Mutating a minibinder against an ArsR family transcriptional regulator

The target, an ArsR family transcriptional regulator from the TACK group: MGDKDVWHYILPFPFETEKRRLIWSVLQSKVGKSLLMNMTLEGRTYQKDLINGTSYSNKSIIEYLKRMVSAGILEQGMERVATGKRKVRVRWYVPTNLGRWFILFLKPTEEIPPELVRKTIEEIFHVYASSIVEVSEEFGINIDVFREILNAEYNKTKKETAGRLASFHEKKPAS

The starting binder, 64 residues long: DRRAQRGLLRAMKAFLTAPDQLPGETGGEYRRRLVSAFLRAPHAFLVFLFALYAATRRDERRRQ

Here is the predicted structure of the unmutated complex.
């Protein structure tokens, strides 16, 4: 019987400081952000296409791709492609779930199918719902208690938002 | 939505730049501190995704 910490089901991000540091370094970098914006959400993106698709040095591109693999943002692989009579090894990258979330964060809206966004939302809710069910069964709590708490917090937030909108109408702020 | 995007980035920064385990801090206390920072990140990310879904639906309709 290993670790019984329910946090595995709630947190999609790593706890490891080294991985957290690497992820942050990518998000602070123009090179890192550009590489993510030039990746497909599904399927392989080849290293040569990333090099050709950006104006950054090959060294910088490769360094950040290695960081993203180490951080768990990307997975990488190699394949052999026939070029005439020779076989050449080409390197490719595929986003992990974490990588896909960052790509959705960065990509222009017109490049994102609504169905992929909906699928991502469903995956998050599935993880959350599974965690709630496990906690409810472990502690013998009626699942409806969690729904009641969620509804109360939603209504509280909705009430606070309505108050802010009423203030804007009274002041007639510039849009 | 740019407001949702900025909120998410702020929450992710709080989680991603949190200090390593402190002297005298137990593993449980460390995880609790990080989870507390992270809970805002999951909420902000969900809000961002709903805003993005609405925007992608509007963009898709414009093309039709």
């Amino acid at each position: 019987m290993g670790d019984k910490d329910v946090w595995h089901y709630i947190l999609p991000f790593p706890f490891e400081t080294e991985k957290r540091r690497l992820i942050w370094s990518v998000l602070q970098s123009k090179v890192g952000k550009s590489l993510l914006m030039n990746m497909t959400l599904e399927g392989r993106t080849y290293q040569k296409d990333l090099i050709n698709g950006t104006s950054y040095s090959n060294k910088s591109i490769i360094e950040y791709l290695k960081r993203m693999v180490s951080a768990g943002i990307l997975e990488q692989g190699m394949e052999r492609v026939a070029t005439g009579k020779r076989k050449v090894r080409v390197r490719w990258y595929v986003p992990t779930n974490l990588g896909r979330w960052f790509i959705l964060f960065l990509k222009p809206t017109e490049e994102i199918p609504p169905e992929l966004v909906r699928k991502t939302i469903e995956e998050i809710f599935h993880v959350y719902a599974s965690s709630i069910v496990e906690v409810s069964e472990e502690f013998g709590i009626n699942i409806d208690v969690f729904r009641e708490i969620l509804n109360a917090e939603y209504n509280k937030t909705k009430k606070e938002t309505a108050g802010r909108l009423a203030s804007f109408h009274e002041k007639k702020p510039a849009s | 939505d740019r407001r949702a995007q900025r909120g998410l980035l702020r929450a992710m920064k709080a989680f991603l730049t949190a200090p390593d385990q402190l002297p005298g801090e137990t593993g449980g206390e460390y995880r609790r501190r990080l989870v507390s920072a992270f809970l805002r990140a999951p909420h902000a990310f969900l809000v961002f995704l709903f805003a993005l879904y609405a925007a992608t639906r509007r963009d898709e309709r414009r093309r039709q």

The binder met the target with two helices. Helix 1 lay against target F13, R20, W24 and F105. Helix 2 ran from target W7, L11 and F15, past W101, I121 and I124, to the more polar stretch around E110 and P114. All structures and outcomes described here came from computation rather than experiment.

Each variant was made from, and compared with, the best design so far, called the template. Mutations were carried forward only where a variant became the new template.

1. The first variant combined F45->Y, L46->I and R57->E in helix 2. Binder F45 had packed against target W101 and I124, L46 had grazed target F125, and R57 had rested on target P114. Probably, these mutations left the binder holding the target about as tightly. The pose shifted, Y45 kept only target W101, and the other two residues made no steady contact. The thinner interface did not explain the level result.

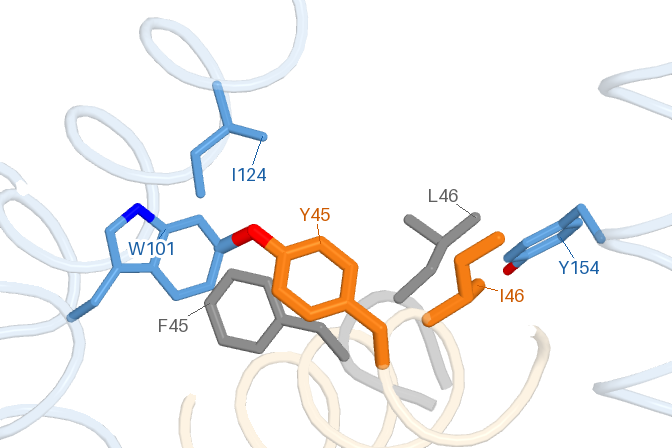
F45->Y and L46->I near target W101, I124 and Y154, with the old binder laid onto the new pose, old side chains in gray, new ones in orange and target residues in blue. Only one of the repeated predictions is pictured each time, with dashes for its possible hydrogen bonds; some don't hold up in repeat predictions, and the text doesn't count them.

2. Q5->R in helix 1 came with F38->Y in helix 2. Binder Q5 had touched target F105 and hydrogen-bonded to its backbone, while F38 had lain against target L11 and F13. The predicted affinity far exceeded that of the template, and this variant became the new template. R5 kept the glutamine's contacts, whereas Y38 hydrogen-bonded to the backbone of target W7 and L11 and packed against target W7, L11 and F15. Tyrosine's hydroxyl plausibly anchored the ring to exposed backbone, although neither mutation was tested alone.

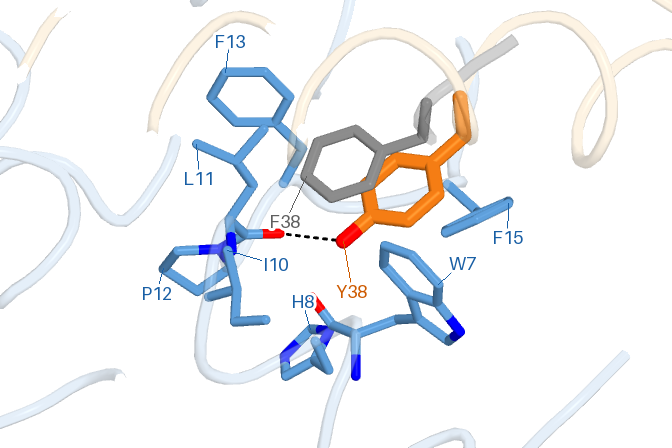
F38->Y among target W7, L11, F13 and F15.

3. L49->I altered a helix 2 leucine that sat against target V117, T120 and I121. It was likely a wash. Isoleucine reached the same three residues, suggesting that this patch accepted either branching pattern in an aliphatic side chain of that size.

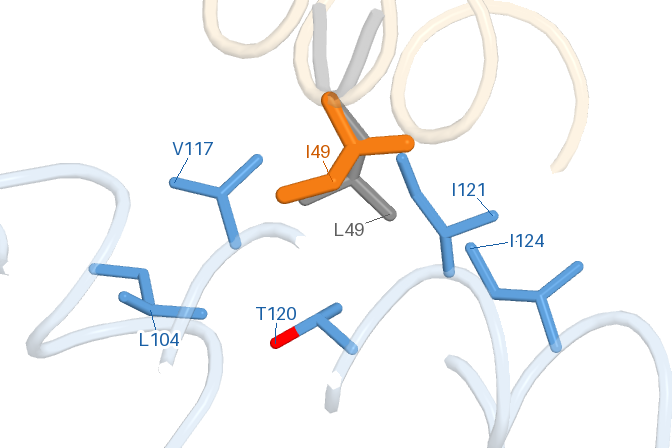
L49->I beside target V117, T120 and I121.

4. L8->V, L34->W and T56->Y spanned both helices. Binder L8 had touched target F105, L34 target F15, and T56 target I112 and P114. The trio was predicted to leave the binder holding on far less tightly. V8 and W34 kept their partners, and Y56 hydrogen-bonded to the backbone of target T109 and I112, but binder F15 and F45 lost their packing with target F15 and L11, respectively. The altered side-chain sizes may have unsettled the fit more than new bonds could repay.

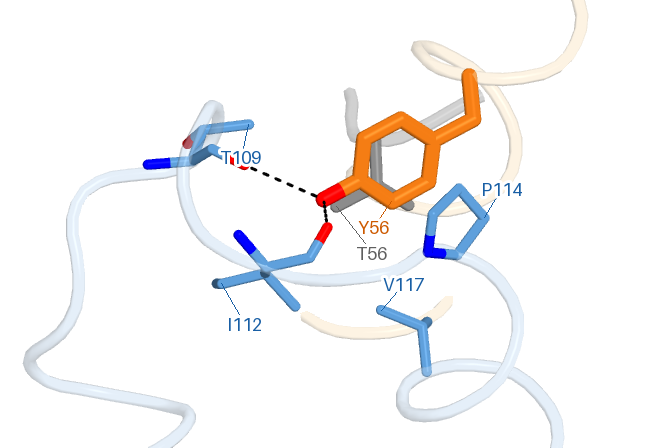
T56->Y with target T109, I112, P114 and V117.

5. F15->M replaced a helix 1 ring that nestled against target F13, F15 and R20. The computed affinity trailed the template's by a wide margin. Methionine kept the backbone hydrogen bond to target R20 but packed only against target F13, and binder Y38 lost its bonds to target W7 and L11. The ring probably helped organize an aromatic cluster that also positioned Y38.

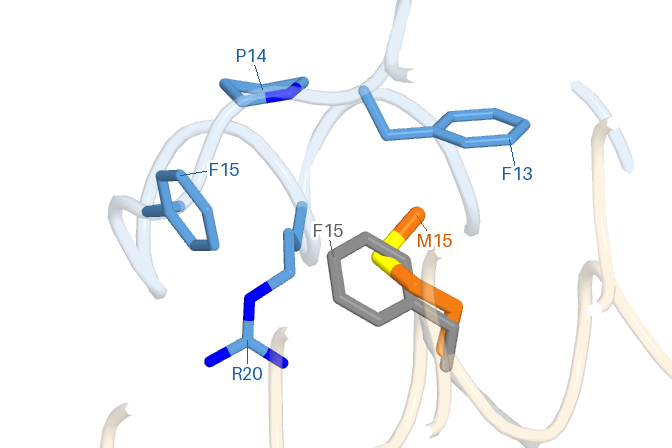
F15->M facing target F13, P14, F15 and R20.

6. D20->N in the connecting loop was paired with F48->Y in helix 2. Binder D20 had hydrogen-bonded to target T17, and F48 had covered target L104 and F105. The pair was likely a setback. N20 preserved its bond, while Y48 gained one to the backbone of target F105 but let go of L104. Either the lost charge or a hydroxyl intruding on a hydrophobic patch could have been responsible.

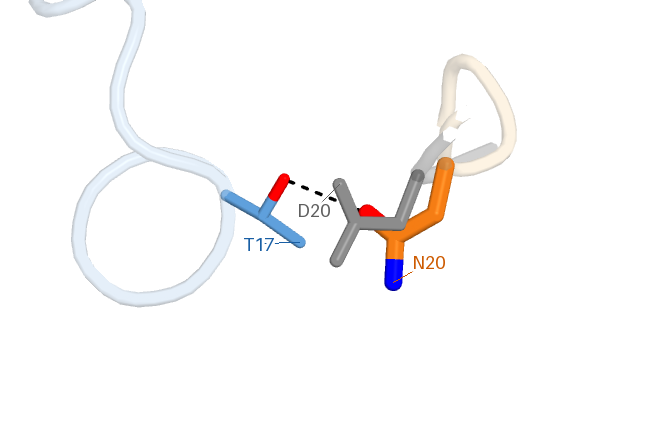
D20->N beside target T17, with the old binder laid onto the new pose.

7. L49->W and L52->M changed successive turns of helix 2. Binder L49 had contacted target V117, T120 and I121, and L52 target T109, I112 and V117. The resulting binder was expected to bind far less tightly. M52 kept the same partners, while W49 also reached target L104, F105 and I124, and binder F48 lost target L104. The bulky indole may have crowded its neighbor, a reminder that touching more residues need not mean fitting better.

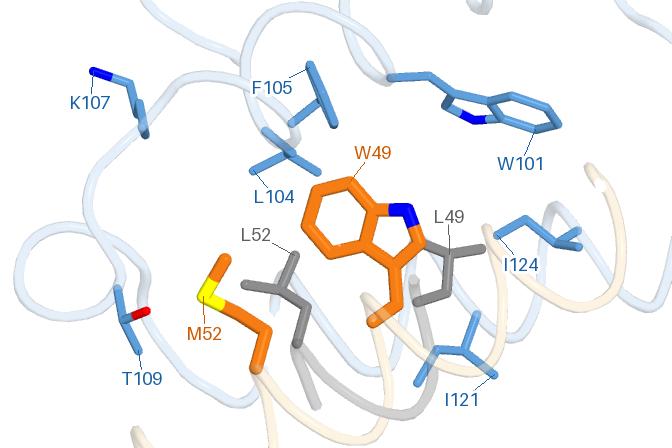
L49->W and L52->M near target L104, F105, T109, I121 and I124.

8. M12->L accompanied Y53->G. In helix 1, M12 had reached target F13, F102 and F105; in helix 2, Y53 had spanned target P114, V117 and R118. The modelled affinity fell far short of the template's. L12 retained only target F13, and G53 scarcely brushed target V117. Both sites lost packing, and glycine may also have destabilized the helix.

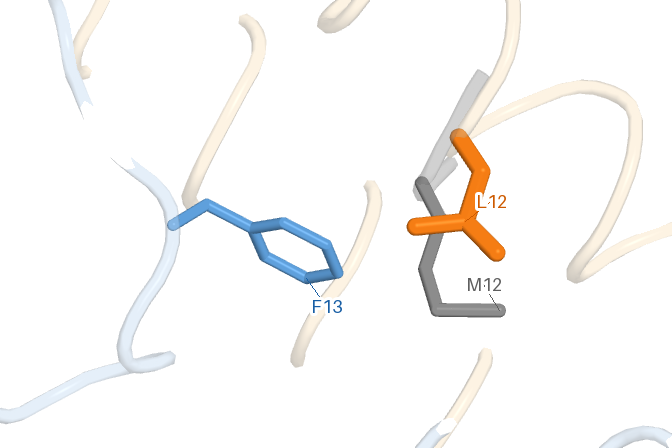
M12->L next to target F13, with the old binder laid onto the new pose.

9. L16->F and F45->R changed one residue in each helix. Binder L16 had lain against target R20, I23 and W24, and F45 against target L11, W101 and I124. Together they were likely a step back. In a shifted pose, F16 added target F13 and F102, while R45 left the hydrophobic patch for a salt bridge with target E160. A charge probably suited that patch poorly, though the larger F16 could also have moved the binder.

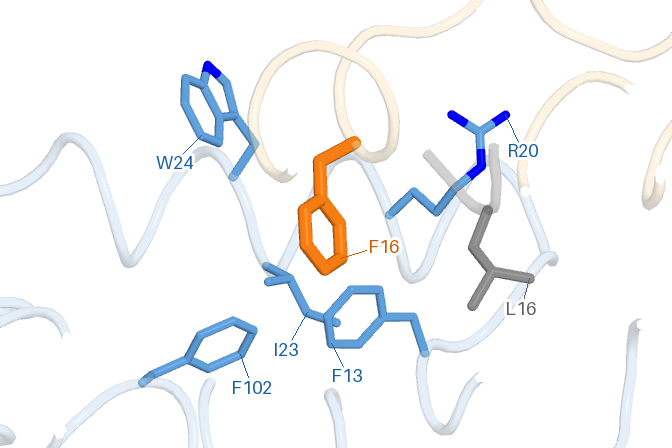
L16->F among target F13, R20, I23, W24 and F102, with the old binder laid onto the new pose.

10. T17->L changed the end of helix 1, where threonine had leaned on target W24. The binder was predicted to grip more tightly, and this variant became the template. Leucine also met target W24, and the backbones of binder L16 and A18 gained hydrogen bonds to target R21. A larger, nonpolar side chain presumably made a better partner for the indole.

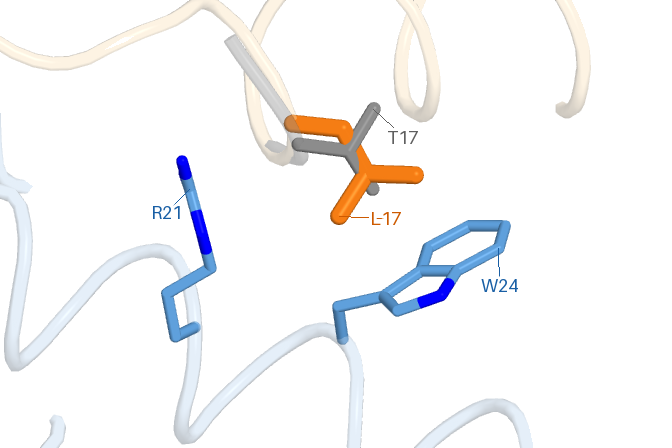
T17->L with target R21 and W24.

11. F45->L and L49->W lay midway along helix 2. Binder F45 had touched target L11, W101 and I124, and L49 target T120 and I121. The predicted affinity trailed that of the template. L45 lost target L11, W49 spread onto target W101, L104 and I124, and binder Y38 lost its bond to target L11. Crowding by tryptophan would fit both this result and variant 7, but a second mutation was present each time.

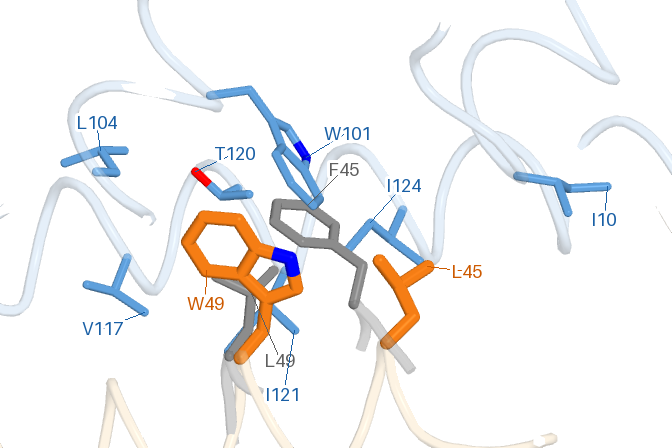
L49->W and F45->L near target W101, L104, T120, I121 and I124.

12. D20->Q, F45->I and F50->S came together. Binder D20 had bonded to target T17, F45 had met target L11, W101 and I124, and F50 had rested on target I121 and F125. The combination was likely a major setback. No reliable pose emerged, so new contacts could not be assigned. Removing two rings from helix 2 may have stripped away too much hydrophobic surface.

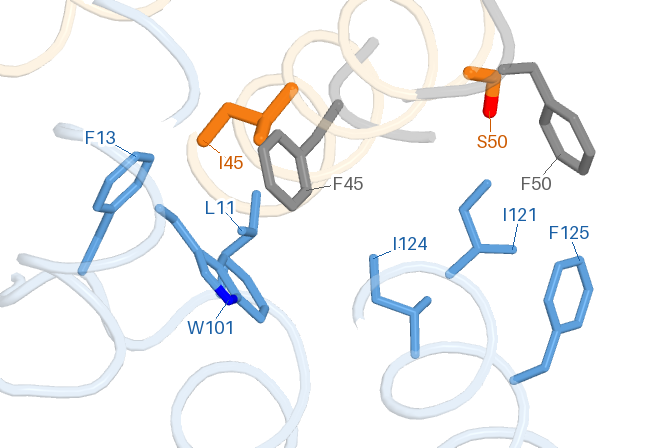
F45->I and F50->S near target L11, W101, I121, I124 and F125, with the variant laid onto the template's pose.

13. K13->I replaced a helix 1 lysine that lay along target W24. The binder was predicted to hold the target far less tightly. Isoleucine still touched W24, but binder L9 no longer did, and binder Y38 and P42 lost their packing with target W7 and I10. A long, flexible, positive side chain may have suited the indole better than a branched one.

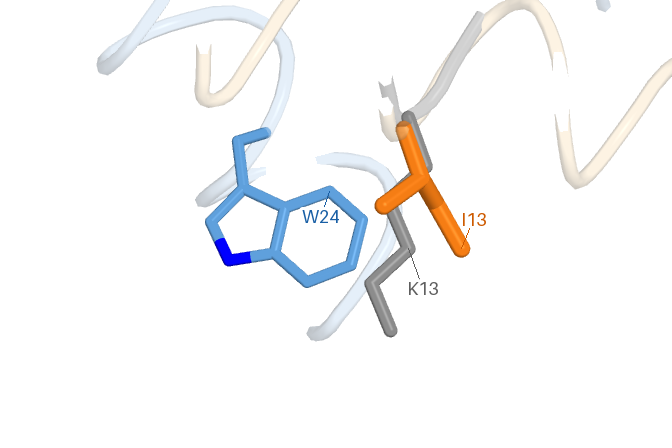
K13->I beside target W24.

14. R31->V changed an arginine early in helix 2 that only skimmed target M1. The computed affinity fell below the template's. Valine made no lasting contact, and the interface offered no clear explanation.

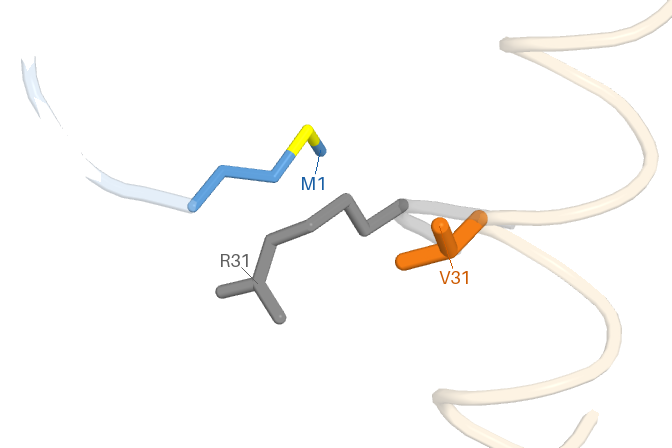
R31->V near target M1.

15. F15->L returned to the binder ring that contacted target F13, F15 and R20. It was likely a setback. Like methionine, leucine packed only against target F13, and binder Y38 again lost its bond to target L11. Hydrophobicity alone apparently could not replace the broad aromatic face.

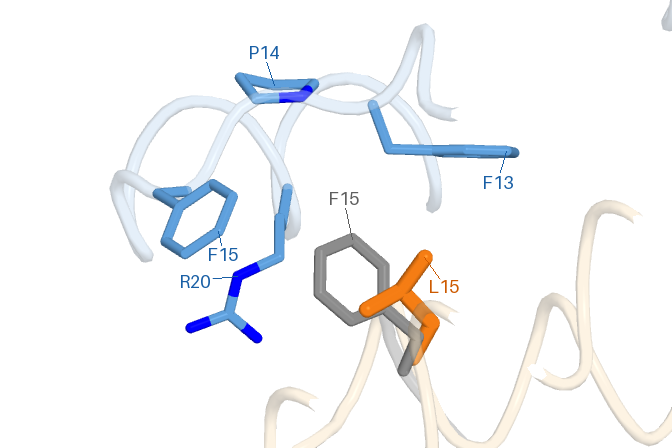
F15->L facing target F13, P14, F15 and R20.

16. R5->F, L17->D and T56->I were combined. Binder R5 had bonded to the backbone of target F105, L17 had covered target W24, and T56 had touched target I112 and P114. The variant was expected to bind far less tightly, and its pose was too uncertain to interpret. Phenylalanine's inability to make arginine's hydrogen bond and a carboxylate placed against an indole were both plausible causes.

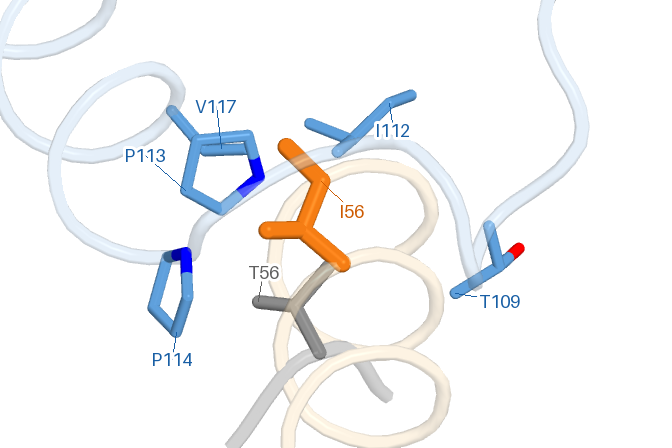
T56->I near target T109, I112, P114 and V117, with the variant laid onto the template's pose.

17. P42->T, D59->L and E60->R all fell in helix 2. Binder P42 had touched target I10 and L11, D59 had sat near the like charge of target E110, and E60 had rested on target P114. The predicted affinity exceeded that of the template, so all three were carried forward. T42 kept target L11, L59 packed against target T109 and E110, and R60 added a salt bridge to target E115. Binder R5 also gained hydrogen bonds to target K107 and T109. Better charge matching probably helped, and removing proline may have steadied the helix, but their shares could not be separated.

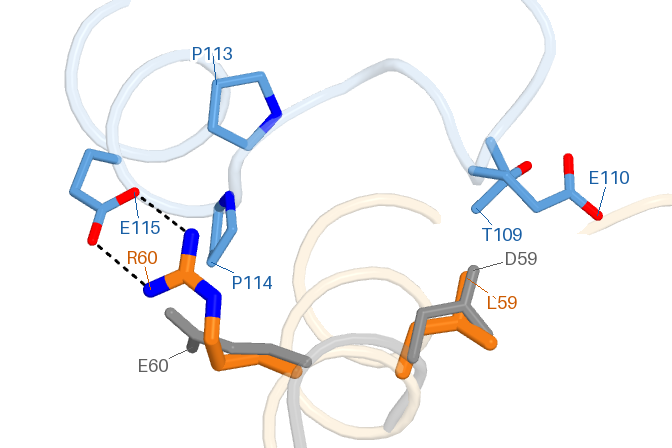
E60->R and D59->L with target T109, E110, P114 and E115.

18. The reversion L17->T was paired with L52->R. Binder L17 had lain on target W24, and L52 against target T109, I112 and V117. The pair was likely a loss. T17 still touched target W24, and R52 bonded to the backbone of target L104 and K107, while binder R5 lost its bonds to target K107 and T109. The arginines may have competed, though undoing variant 10 could itself have explained the decline.

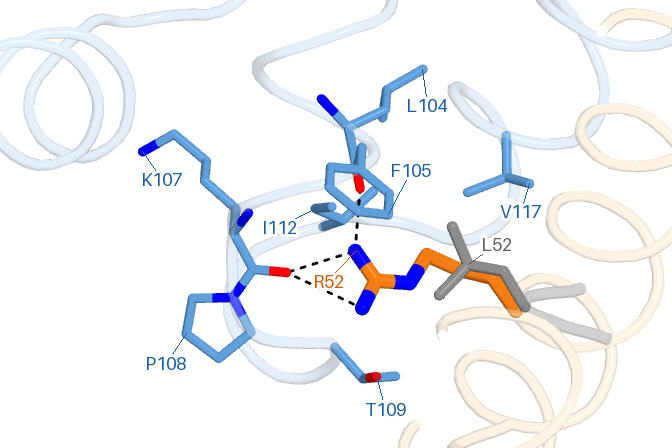
L52->R among target L104, K107, T109, I112 and V117.

19. L17->I exchanged the binder leucine on target W24 for its isomer. The binder was predicted to bind about as tightly as the template. Isoleucine kept the contact, suggesting that nonpolar bulk mattered more here than exact shape.

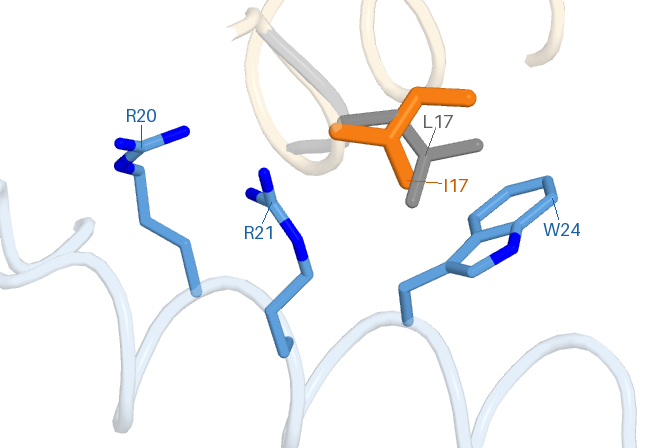
L17->I near target R20, R21 and W24, with the old binder laid onto the new pose.

The best design was variant 17, which carried Q5->R, T17->L, F38->Y, P42->T, D59->L and E60->R. Its interface was modelled with confidence, and its predicted binding was far better than that of the start.

Its sequence: DRRARRGLLRAMKAFLLAPDQLPGETGGEYRRRLVSAYLRATHAFLVFLFALYAATRRLRRRRQ

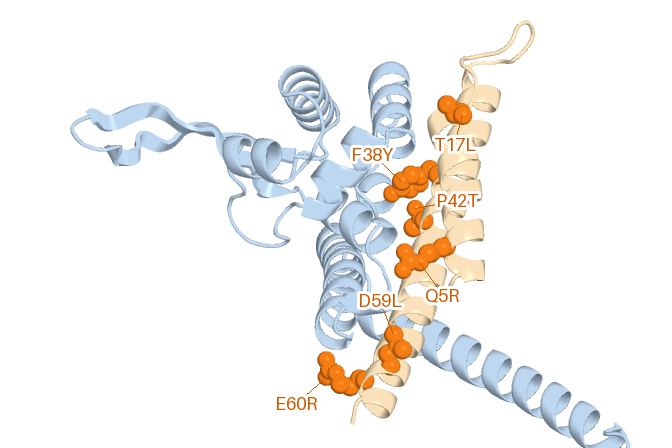
The whole final complex, with the target in pale blue, the binder in pale orange and side chains that differ from the start as orange spheres.

Against this target, the predictions favored a hydrophobic core edged with hydrogen bonds to the target's backbone. Around target L11, F13 and F15, they preferred phenylalanine at binder position 15 and tyrosine at 38, the latter introduced together with arginine at 5 near target F105. Beside target W24, they favored lysine at binder position 13 and leucine or isoleucine at 17. Along helix 2, the best design kept aromatic rings at 45, 48, 50 and 53 and leucines at 49 and 52, with isoleucine tolerated at 49, although most of that evidence came from combined mutations. Near target E110 and E115, leucine at binder position 59 and arginine at 60, tested alongside threonine at 42, fared better than two acids.

The predictions disfavored aliphatic replacements at binder position 15, isoleucine at 13 and valine at 31. They also went against combinations that put tryptophan at 49, placed charges against hydrophobic patches or traded rings for very small side chains.